A tryptophan on a loop of a bacterial cytochrome c was the landmark of this binding site, touched by all three helices of a 68-residue minibinder. Around it lay a helical surface rich in aromatic and acidic side chains, together with the target's C-terminal tail. Every structure and every effect on binding described here came from computation, not measurement.

The target sequence was: MNKSAWLFAGLMAAGPALAAEVDYHTDIRPILEKHCIGCHGPSSPNYGEFMEHKDKFTKANKGPRMDGYETLIFYIAWPDTGALMRRLDDGKHTKDGKPGNMYERLGNSDEERQKNLALIKAWVGEDAWILKRKGDITKEELLKIKAKY

The starting binder was: METVEAIVKAVSNMTYEQKKEFLKKMKKDLLSAMKYIRKNEGEEAERKPGDLFNAIAKALGIDELMID

The predicted pose of the binder on its target:
């Protein structure tokens, strides 16, 4: 009998969650931990070390460390502007139509990859999925980035 | 300037302590990147990312984390 009242109260709270903006902690961190940490975790090199020995780490199936909010911002906004978007794009925004080399890592099926990509795109900003590098991105484009903590 | 504004906006919901931790972690990775840039592109190229980090730290009110 008391279980029904608890369920009723839960339904009344659902509305605010539907209005909430995509959140790093709720929506993005689980994707990072499930799909990225294996090759980008705490034991992976920092950007400078990776670039210095890029072939070595690539052959060892390791990328630059990308295990937190600050290391995502590093590859979205600055200093490696646009890198995350270039690597995760599904091909719709690439010049050659081919997916970025990390798109396949977003899931075990295309349906899962597309769901996770849509969440990441919404988090970065609906109009901010921009594959340009720091030298080519405009002020207007850069200021569209949301990536809220 | 544009980069500073974008990052300040992205972290605007952080507390002071969260901003401090964000900057500490970013600084660590940035110092690694600056070492690579200095080695491969020269000392002048290294100063740009350092100056921009310092502008971000100042805009966030955490001057003690600036790179000397």
């Amino acid at each position: 009998m008391n279980k029904s009242a608890w369920l009723f109260a839960g339904l009344m709270a659902a509305g605010p969650a539907l209005a909430a903006e995509v959140d790093y902690h709720t929506d993005i961190r689980p994707i990072l931990e499930k799909h990225c940490i294996g090759c980008h975790g705490p034991s992976s090199p920092n950007y400078g070390e990776f670039m210095e020995h890029k072939d070595k780490f690539t052959k060892a199936n390791k990328g630059p460390r990308m295990d937190g909010y600050e290391t995502l911002i590093f590859y979205i906004a600055w200093p490696d502007t646009g890198a995350l978007m270039r690597r995760l794009d599904d091909g719709k925004h690439t010049k050659d139509g081919k997916p970025g080399n990390m798109y396949e890592r977003l899931g075990n099926s295309d349906e899962e990859r597309q769901k996770n990509l849509a969440l990441i795109k919404a988090w970065v900003g609906e109009d901010a999925w921009i594959l340009k590098r720091k030298g080519d991105i405009t002020k207007e484009e850069l200021l569209k980035i949301k990536a809220k903590y | 300037m544009e980069t500073v504004e974008a990052i300040v906006k992205a972290v605007s919901n952080m507390t002071y302590e969260q901003k401090k931790e964000f900057l500490k972690k970013m600084k660590k990775d940035l110092l690694s990147a600056m070492k690579y840039i200095r080695k491969n592109e020269g000392e002048e190229a290294e100063r740009k990312p350092g100056d921009l980090f310092n502008a971000i730290a100042k805009a966030l009110g955490i001057d003690e984390l600036m790179i000397d």

Each trial made one or more swaps in the parent sequence, meaning the best binder up to that point.

The first trial, F22S, changed a phenylalanine in binder helix 2 that rested against target Y69 and E70. The swap was computed to be unfavorable. The variant could not be placed on the target with confidence, so its contacts were unknown. Serine was probably too small and polar to replace a ring that had covered both a tyrosine and the side of a glutamate.

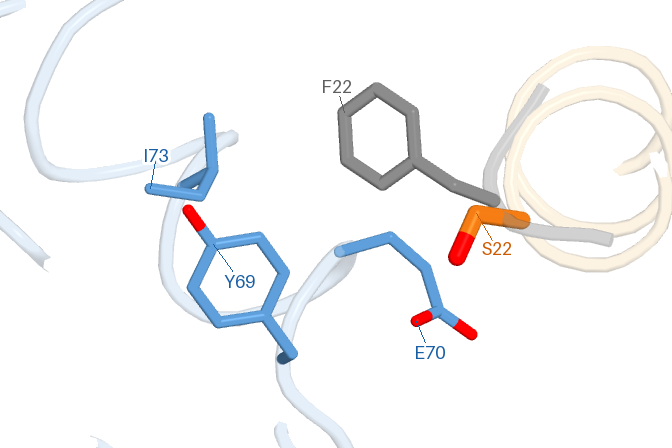
F22S is shown beside target Y69, E70 and I73, with the old side chain gray, the new one orange and target residues blue. Throughout, dashed lines are the polar contacts of just the one model drawn; a bond that most other predictions lack is treated as absent in the text.

N54D put a negative charge in helix 3, where the asparagine had made no lasting contact with the target. The computed effect was neutral, and the parent sequence stayed. Aspartate found no steady partner either, although binder P49 came to touch target W78. The position appeared to lie outside the interface.

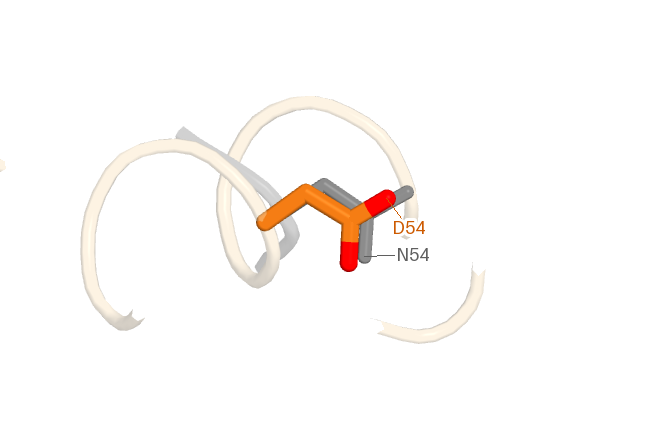
N54D is shown with no target residue near enough to draw.

In the loop after binder helix 1, M14W replaced a methionine that lay against target Y69 and Y149. This was computed to be strongly unfavorable, and no reliable model of the complex emerged. Methionine can bend to fit among aromatic rings, and the bulky, rigid indole probably could not use the same space.

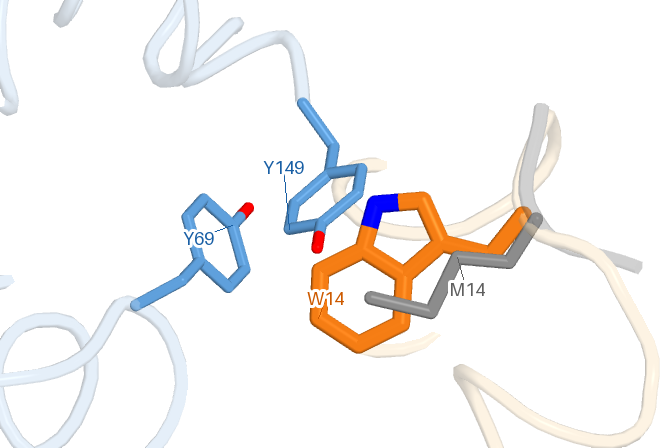
M14W is shown with target Y69 and Y149.

L30V+Y36V altered two residues of helix 2: L30 had touched target W78, and Y36 had spread over target G48, M51 and E52. The pair was computed to be unfavorable. V30 still met the tryptophan, but V36 reached only target G48 and E52. Among other shifts, binder D29 lost its salt bridge to target R65. Reduced coverage and valine's modest helix propensity were both plausible causes, and neither swap could be blamed alone.

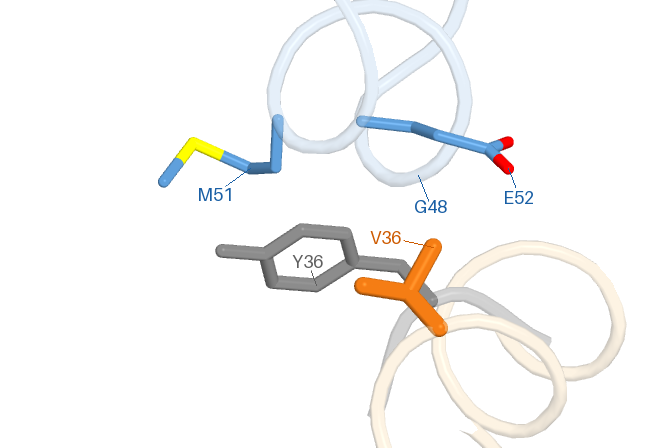
Y36V is shown with target G48, M51 and E52.

M14W+I56F again replaced the methionine beside target Y69 and Y149, and also changed a helix 3 isoleucine that touched target W78. The computed result was unfavorable, with no dependable binding geometry. The penalty was smaller than for M14W alone, so F56 may have offset part of it, but there were no contacts to show how.

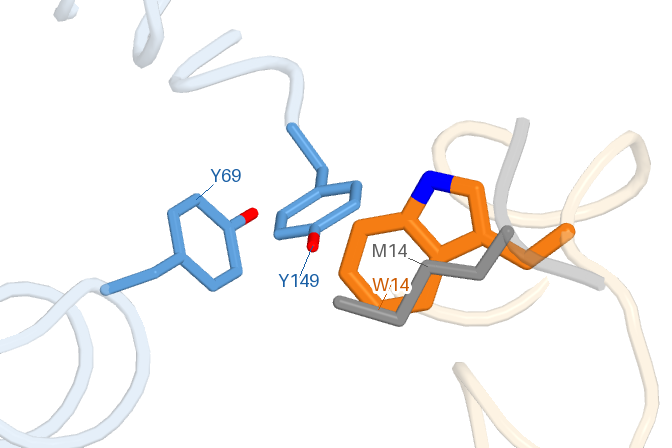
M14W is shown near target Y69 and Y149, with the variant laid onto the pose of the parent sequence.

The next trial, F22R+L30F, exchanged the ring on target Y69 and E70 for arginine, and the leucine on target W78 for phenylalanine. It was computed to be highly unfavorable, and the binder's placement became uncertain. Arginine might have paired with target E70, but the result suggested, as F22S had, that a nonpolar ring suited this spot better. Crowding by F30 could also have contributed.

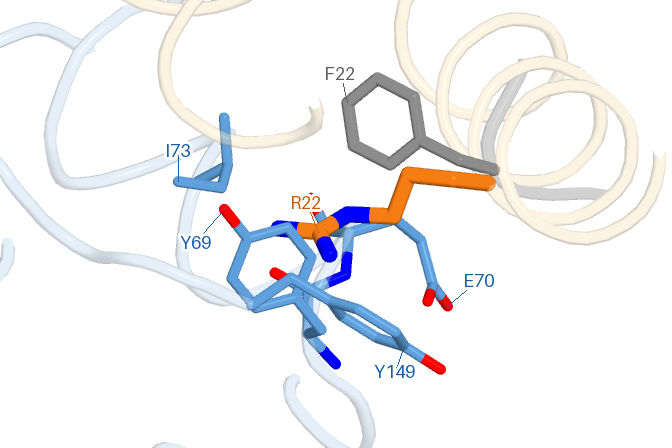
F22R is shown near target Y69, E70, I73 and Y149, with the variant superimposed on the pose of the parent sequence.

T3E changed a threonine near the start of helix 1 that touched target W78. Predicted binding was essentially unchanged, and the swap was not kept. The glutamate lay against target L142 instead, apparently trading one peripheral contact for another of similar worth.

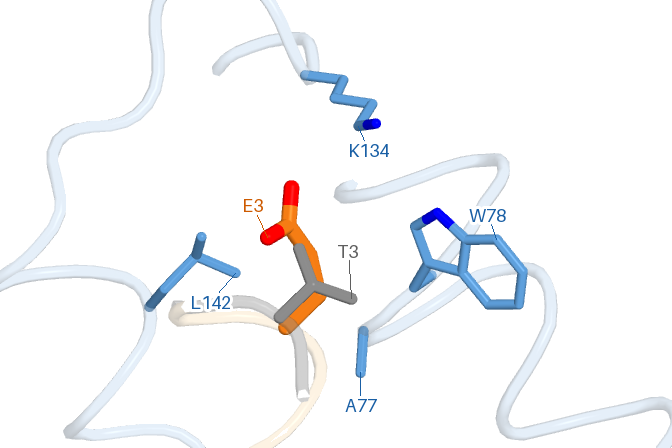
T3E is shown with target A77, W78, K134 and L142.

K28G removed a helix 2 side chain that only grazed target N46. This too was computed to be neutral, leaving the parent sequence in place. Glycine made no persistent contact. The lysine had presumably contributed little, and the helix seemed to tolerate the added flexibility.

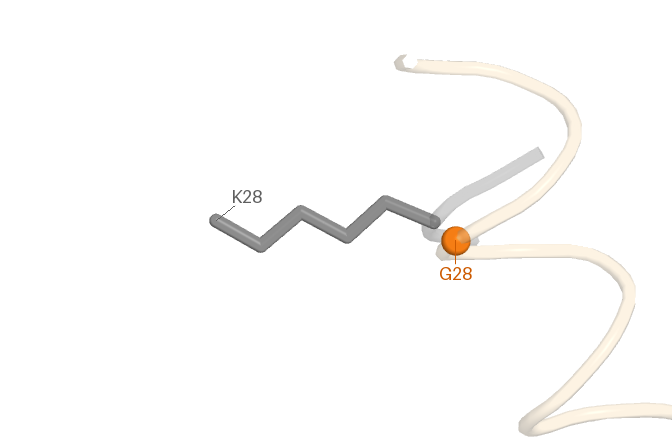
K28G is shown with no target residue in drawing range.

In helix 3, L52T replaced a leucine that leaned on target W78. The swap was computed to be strongly favorable, and the variant became the parent sequence. T52 still leaned on the tryptophan, while binder N13 stopped packing against target Y149, so the contacts did not explain the gain. One possibility was that a shorter, partly polar side chain fitted more easily beside the indole.

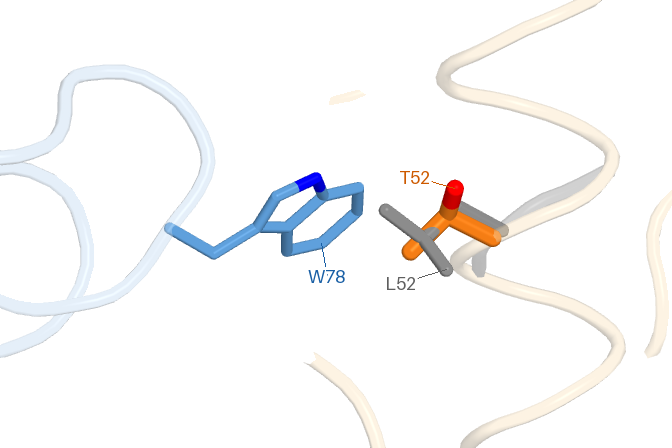
L52T is shown with target W78.

N40Y+I56N changed a helix 2 asparagine that brushed target E52 and the helix 3 isoleucine on target W78. Together the swaps were computed to be unfavorable. Y40 settled against target E52 as binder K39 lost its packing there, and N56 scarcely reached the tryptophan. Binder I7 also lost target I73. Weaker nonpolar cover of the indole was a likely cost, although the trial did not isolate it.

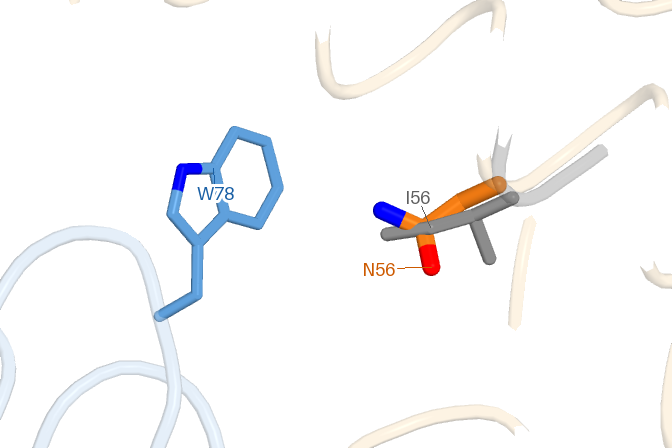
I56N is shown with target W78.

Y36D replaced the helix 2 tyrosine, which in this parent sequence lay across target M51 and E52. Its computed effect was unfavorable. Aspartate made only glancing contact with target M51, and binder K39 no longer packed against target E52, though binder S32 gained a hydrogen bond to the backbone of target G48. The swap probably sacrificed a broad packing surface while bringing a negative charge near a glutamate.

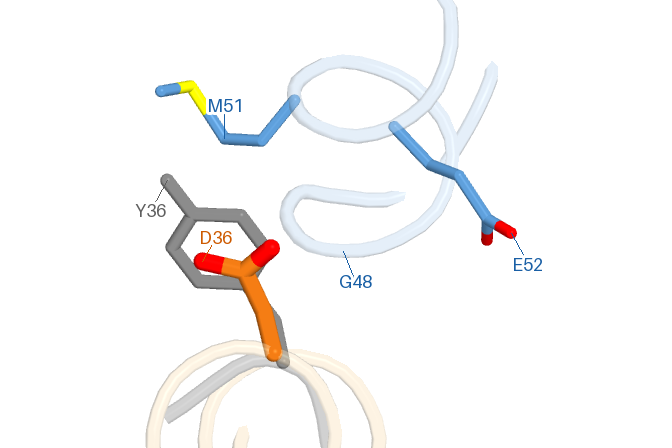
Y36D is shown with target G48, M51 and E52.

M26N+L30Y altered two helix 2 residues that both touched target W78. The combination was computed to be strongly unfavorable. Y30 hydrogen-bonded to target W78 and packed against it and P79, but N26 merely skimmed target E70, and binder I56 lost the tryptophan. The new hydrogen bond apparently could not repay the disturbance to the indole's nonpolar surroundings, whichever swap was chiefly responsible.

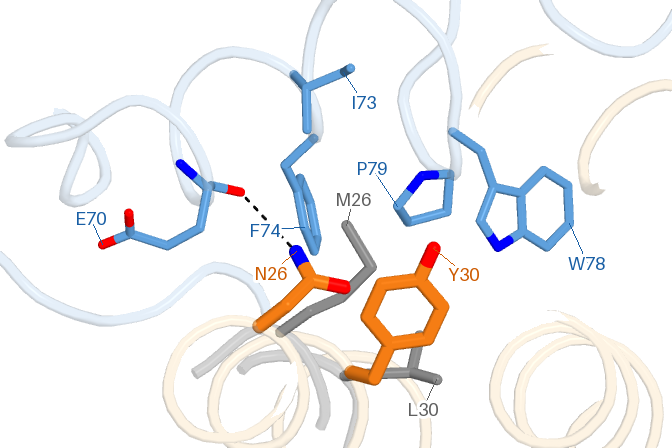
M26N+L30Y is shown with target E70, I73, F74, W78 and P79.

A6T+K48E changed a helix 1 alanine in faint contact with target L142 and a helix 3 lysine with no steady partner. This pair was computed to be favorable and joined L52T in the parent sequence. T6 hydrogen-bonded to the backbone of target L142 and packed against target I145. E48 formed a hydrogen bond with target W78 and a salt bridge with target K134. The charge reversal plausibly turned repulsion between lysines into attraction, but both swaps added contacts, and the credit could not be divided.

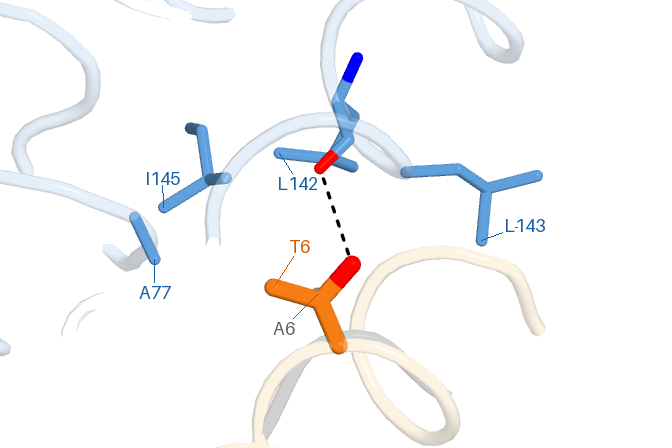
A6T is shown with target A77, L142, L143 and I145.

A10W+Y36I replaced a helix 1 alanine, whose backbone hydrogen-bonded to that of target Y149, and the tyrosine on target M51 and E52. The computed outcome was highly unfavorable. W10 kept the backbone bond and made extensive contact with target I73, A77 and I145 through K148, but binder T6 lost its hold on target L142 and I145. I36 touched target G48 and E52 while missing M51. The indole may have wedged helix 1 out of position, and the loss of the tyrosine may have added to the cost.

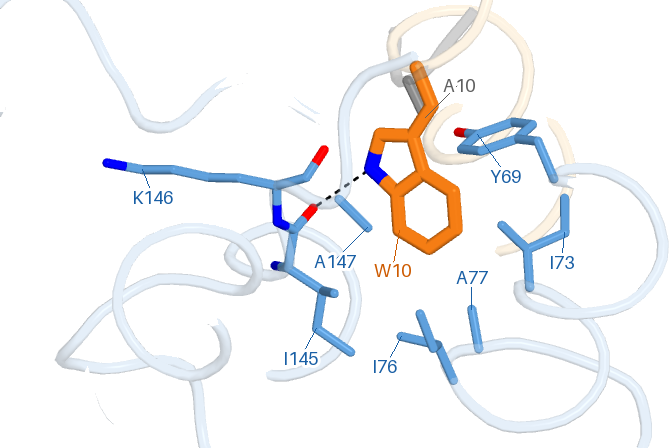
A10W is shown with target Y69, I73, I76, A77, I145, K146 and A147.

In helix 2, M26L+D29N changed the methionine on target W78 and an aspartate that touched target N46 and formed a salt bridge with target R65. The variant was computed to be favorable, and both swaps were carried forward. N29 gave up the salt bridge, hydrogen-bonded to the backbone of target Y47 and rested on target F74. L26 made only light contact with target E70, F74 and W78. Elsewhere, binder I7, A10 and L30 gained contacts with target W78, Y69 and P79, respectively. An amide can donate a hydrogen bond where a carboxylate cannot, and leucine preserved nonpolar character, so either might have helped the binder seat better.

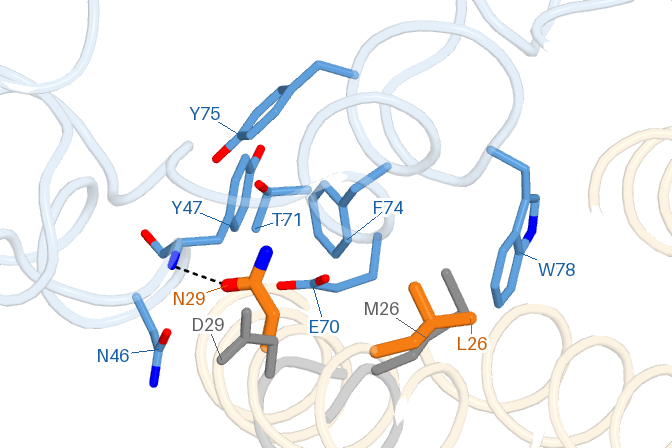
M26L+D29N is shown with target N46, Y47, E70, T71, F74, Y75 and W78.

A33S+E48W replaced a helix 2 alanine lying on target Y47 and the glutamate that linked target W78 and K134. It was computed to be strongly unfavorable. S33 kept its contact and added a hydrogen bond to the backbone of target G48, whereas W48 found no stable partner. The contacts just gained by binder I7, A10 and L30 disappeared. Losing the glutamate's polar interactions was the likeliest cause, though a cost from serine could not be excluded.

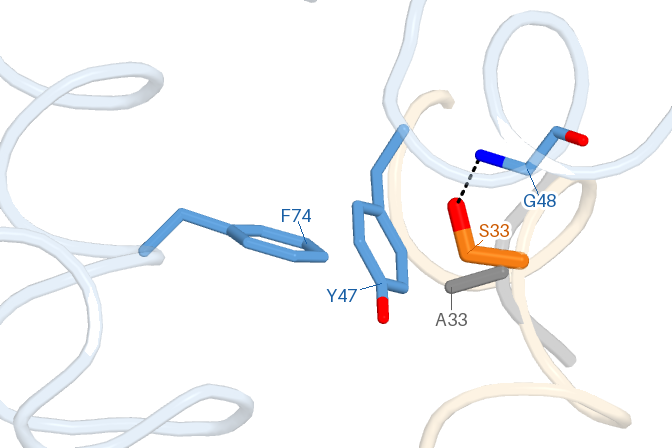
A33S is shown with target Y47, G48 and F74.

N13F+F22T changed a loop asparagine bonded to the backbone of target Y149 and the phenylalanine that now covered target Y69, E70 and I73. The computed effect was unfavorable. F13 lay against target K148 without the old hydrogen bond, and T22 retained only target E70. Binder A10 and S12 also lost their hydrogen bonds to the target's tail. Both a looser tail and the missing ring at binder position 22 probably mattered.

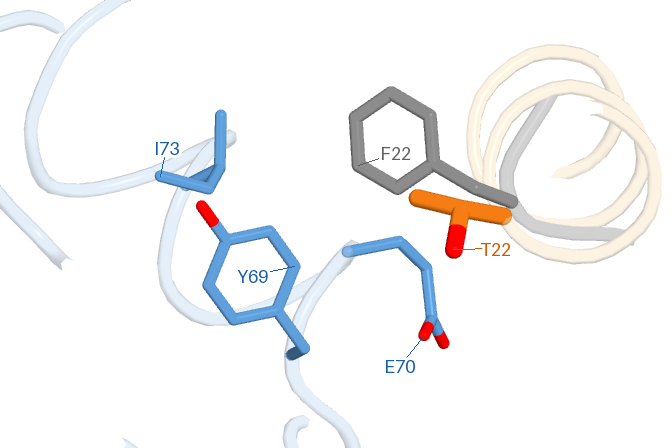
F22T is shown with target Y69, E70 and I73.

E2D shortened an acidic side chain in helix 1 that touched target K139 and L143. The swap was computed to be neutral and was not retained. D2 kept both contacts and added target L142, which suggested that side-chain length mattered little at this edge.

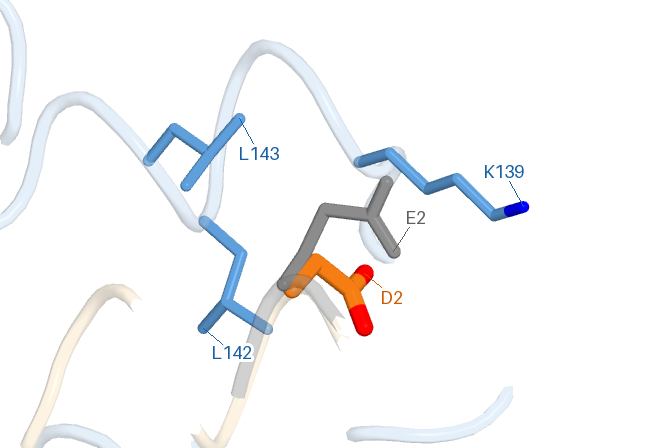
E2D is shown with target K139, L142 and L143.

The best design overall carried A6T+M26L+D29N+K48E+L52T. It was computed to be far more favorable than the start, and its interface was predicted with confidence.

Its sequence was: METVETIVKAVSNMTYEQKKEFLKKLKKNLLSAMKYIRKNEGEEAEREPGDTFNAIAKALGIDELMID

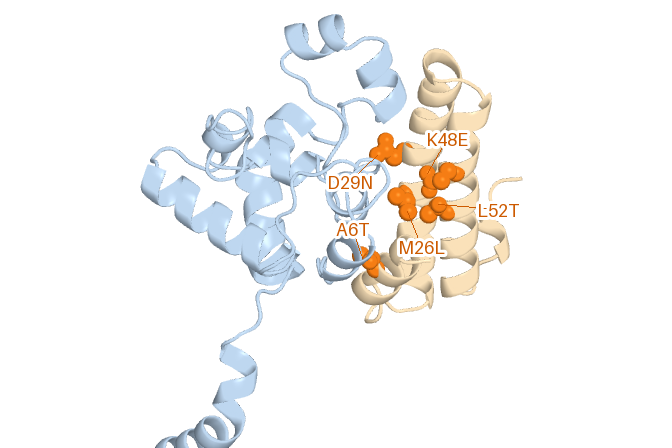
The whole final complex is shown with the target pale blue, the binder pale orange and the side chains that differ from the start as orange spheres.

The predictions favored a binder that surrounded target W78 with side chains of moderate size: nonpolar I7, L30 and I56, and threonine rather than leucine at position 52, the one large gain traced to a single swap. On the target's helices, they favored a flexible binder M14 and an aromatic F22 against target Y69, and a broad Y36 over target M51 and E52. The preferred polar groups had definite partners: binder E48 with target W78 and K134, T6 with the backbone of target L142, and N29, accompanied by L26, with the backbone of target Y47. These arrived in pairs, so their separate worth remained uncertain. Hydrogen bonds from binder A10, S12 and N13 held the target's tail.

Binder positions 2, 3, 28 and 54 were indifferent to the swaps tried. The predictions disfavored variants with tryptophan at binder position 10, 14 or 48, without the ring at 22 or 36, with asparagine at 26 or 56, or with L30 replaced, although much of that evidence also came from paired swaps. Added bulk and extra hydrogen bonds brought no predicted benefit when they came at the expense of the fit around the target's tryptophan and tail.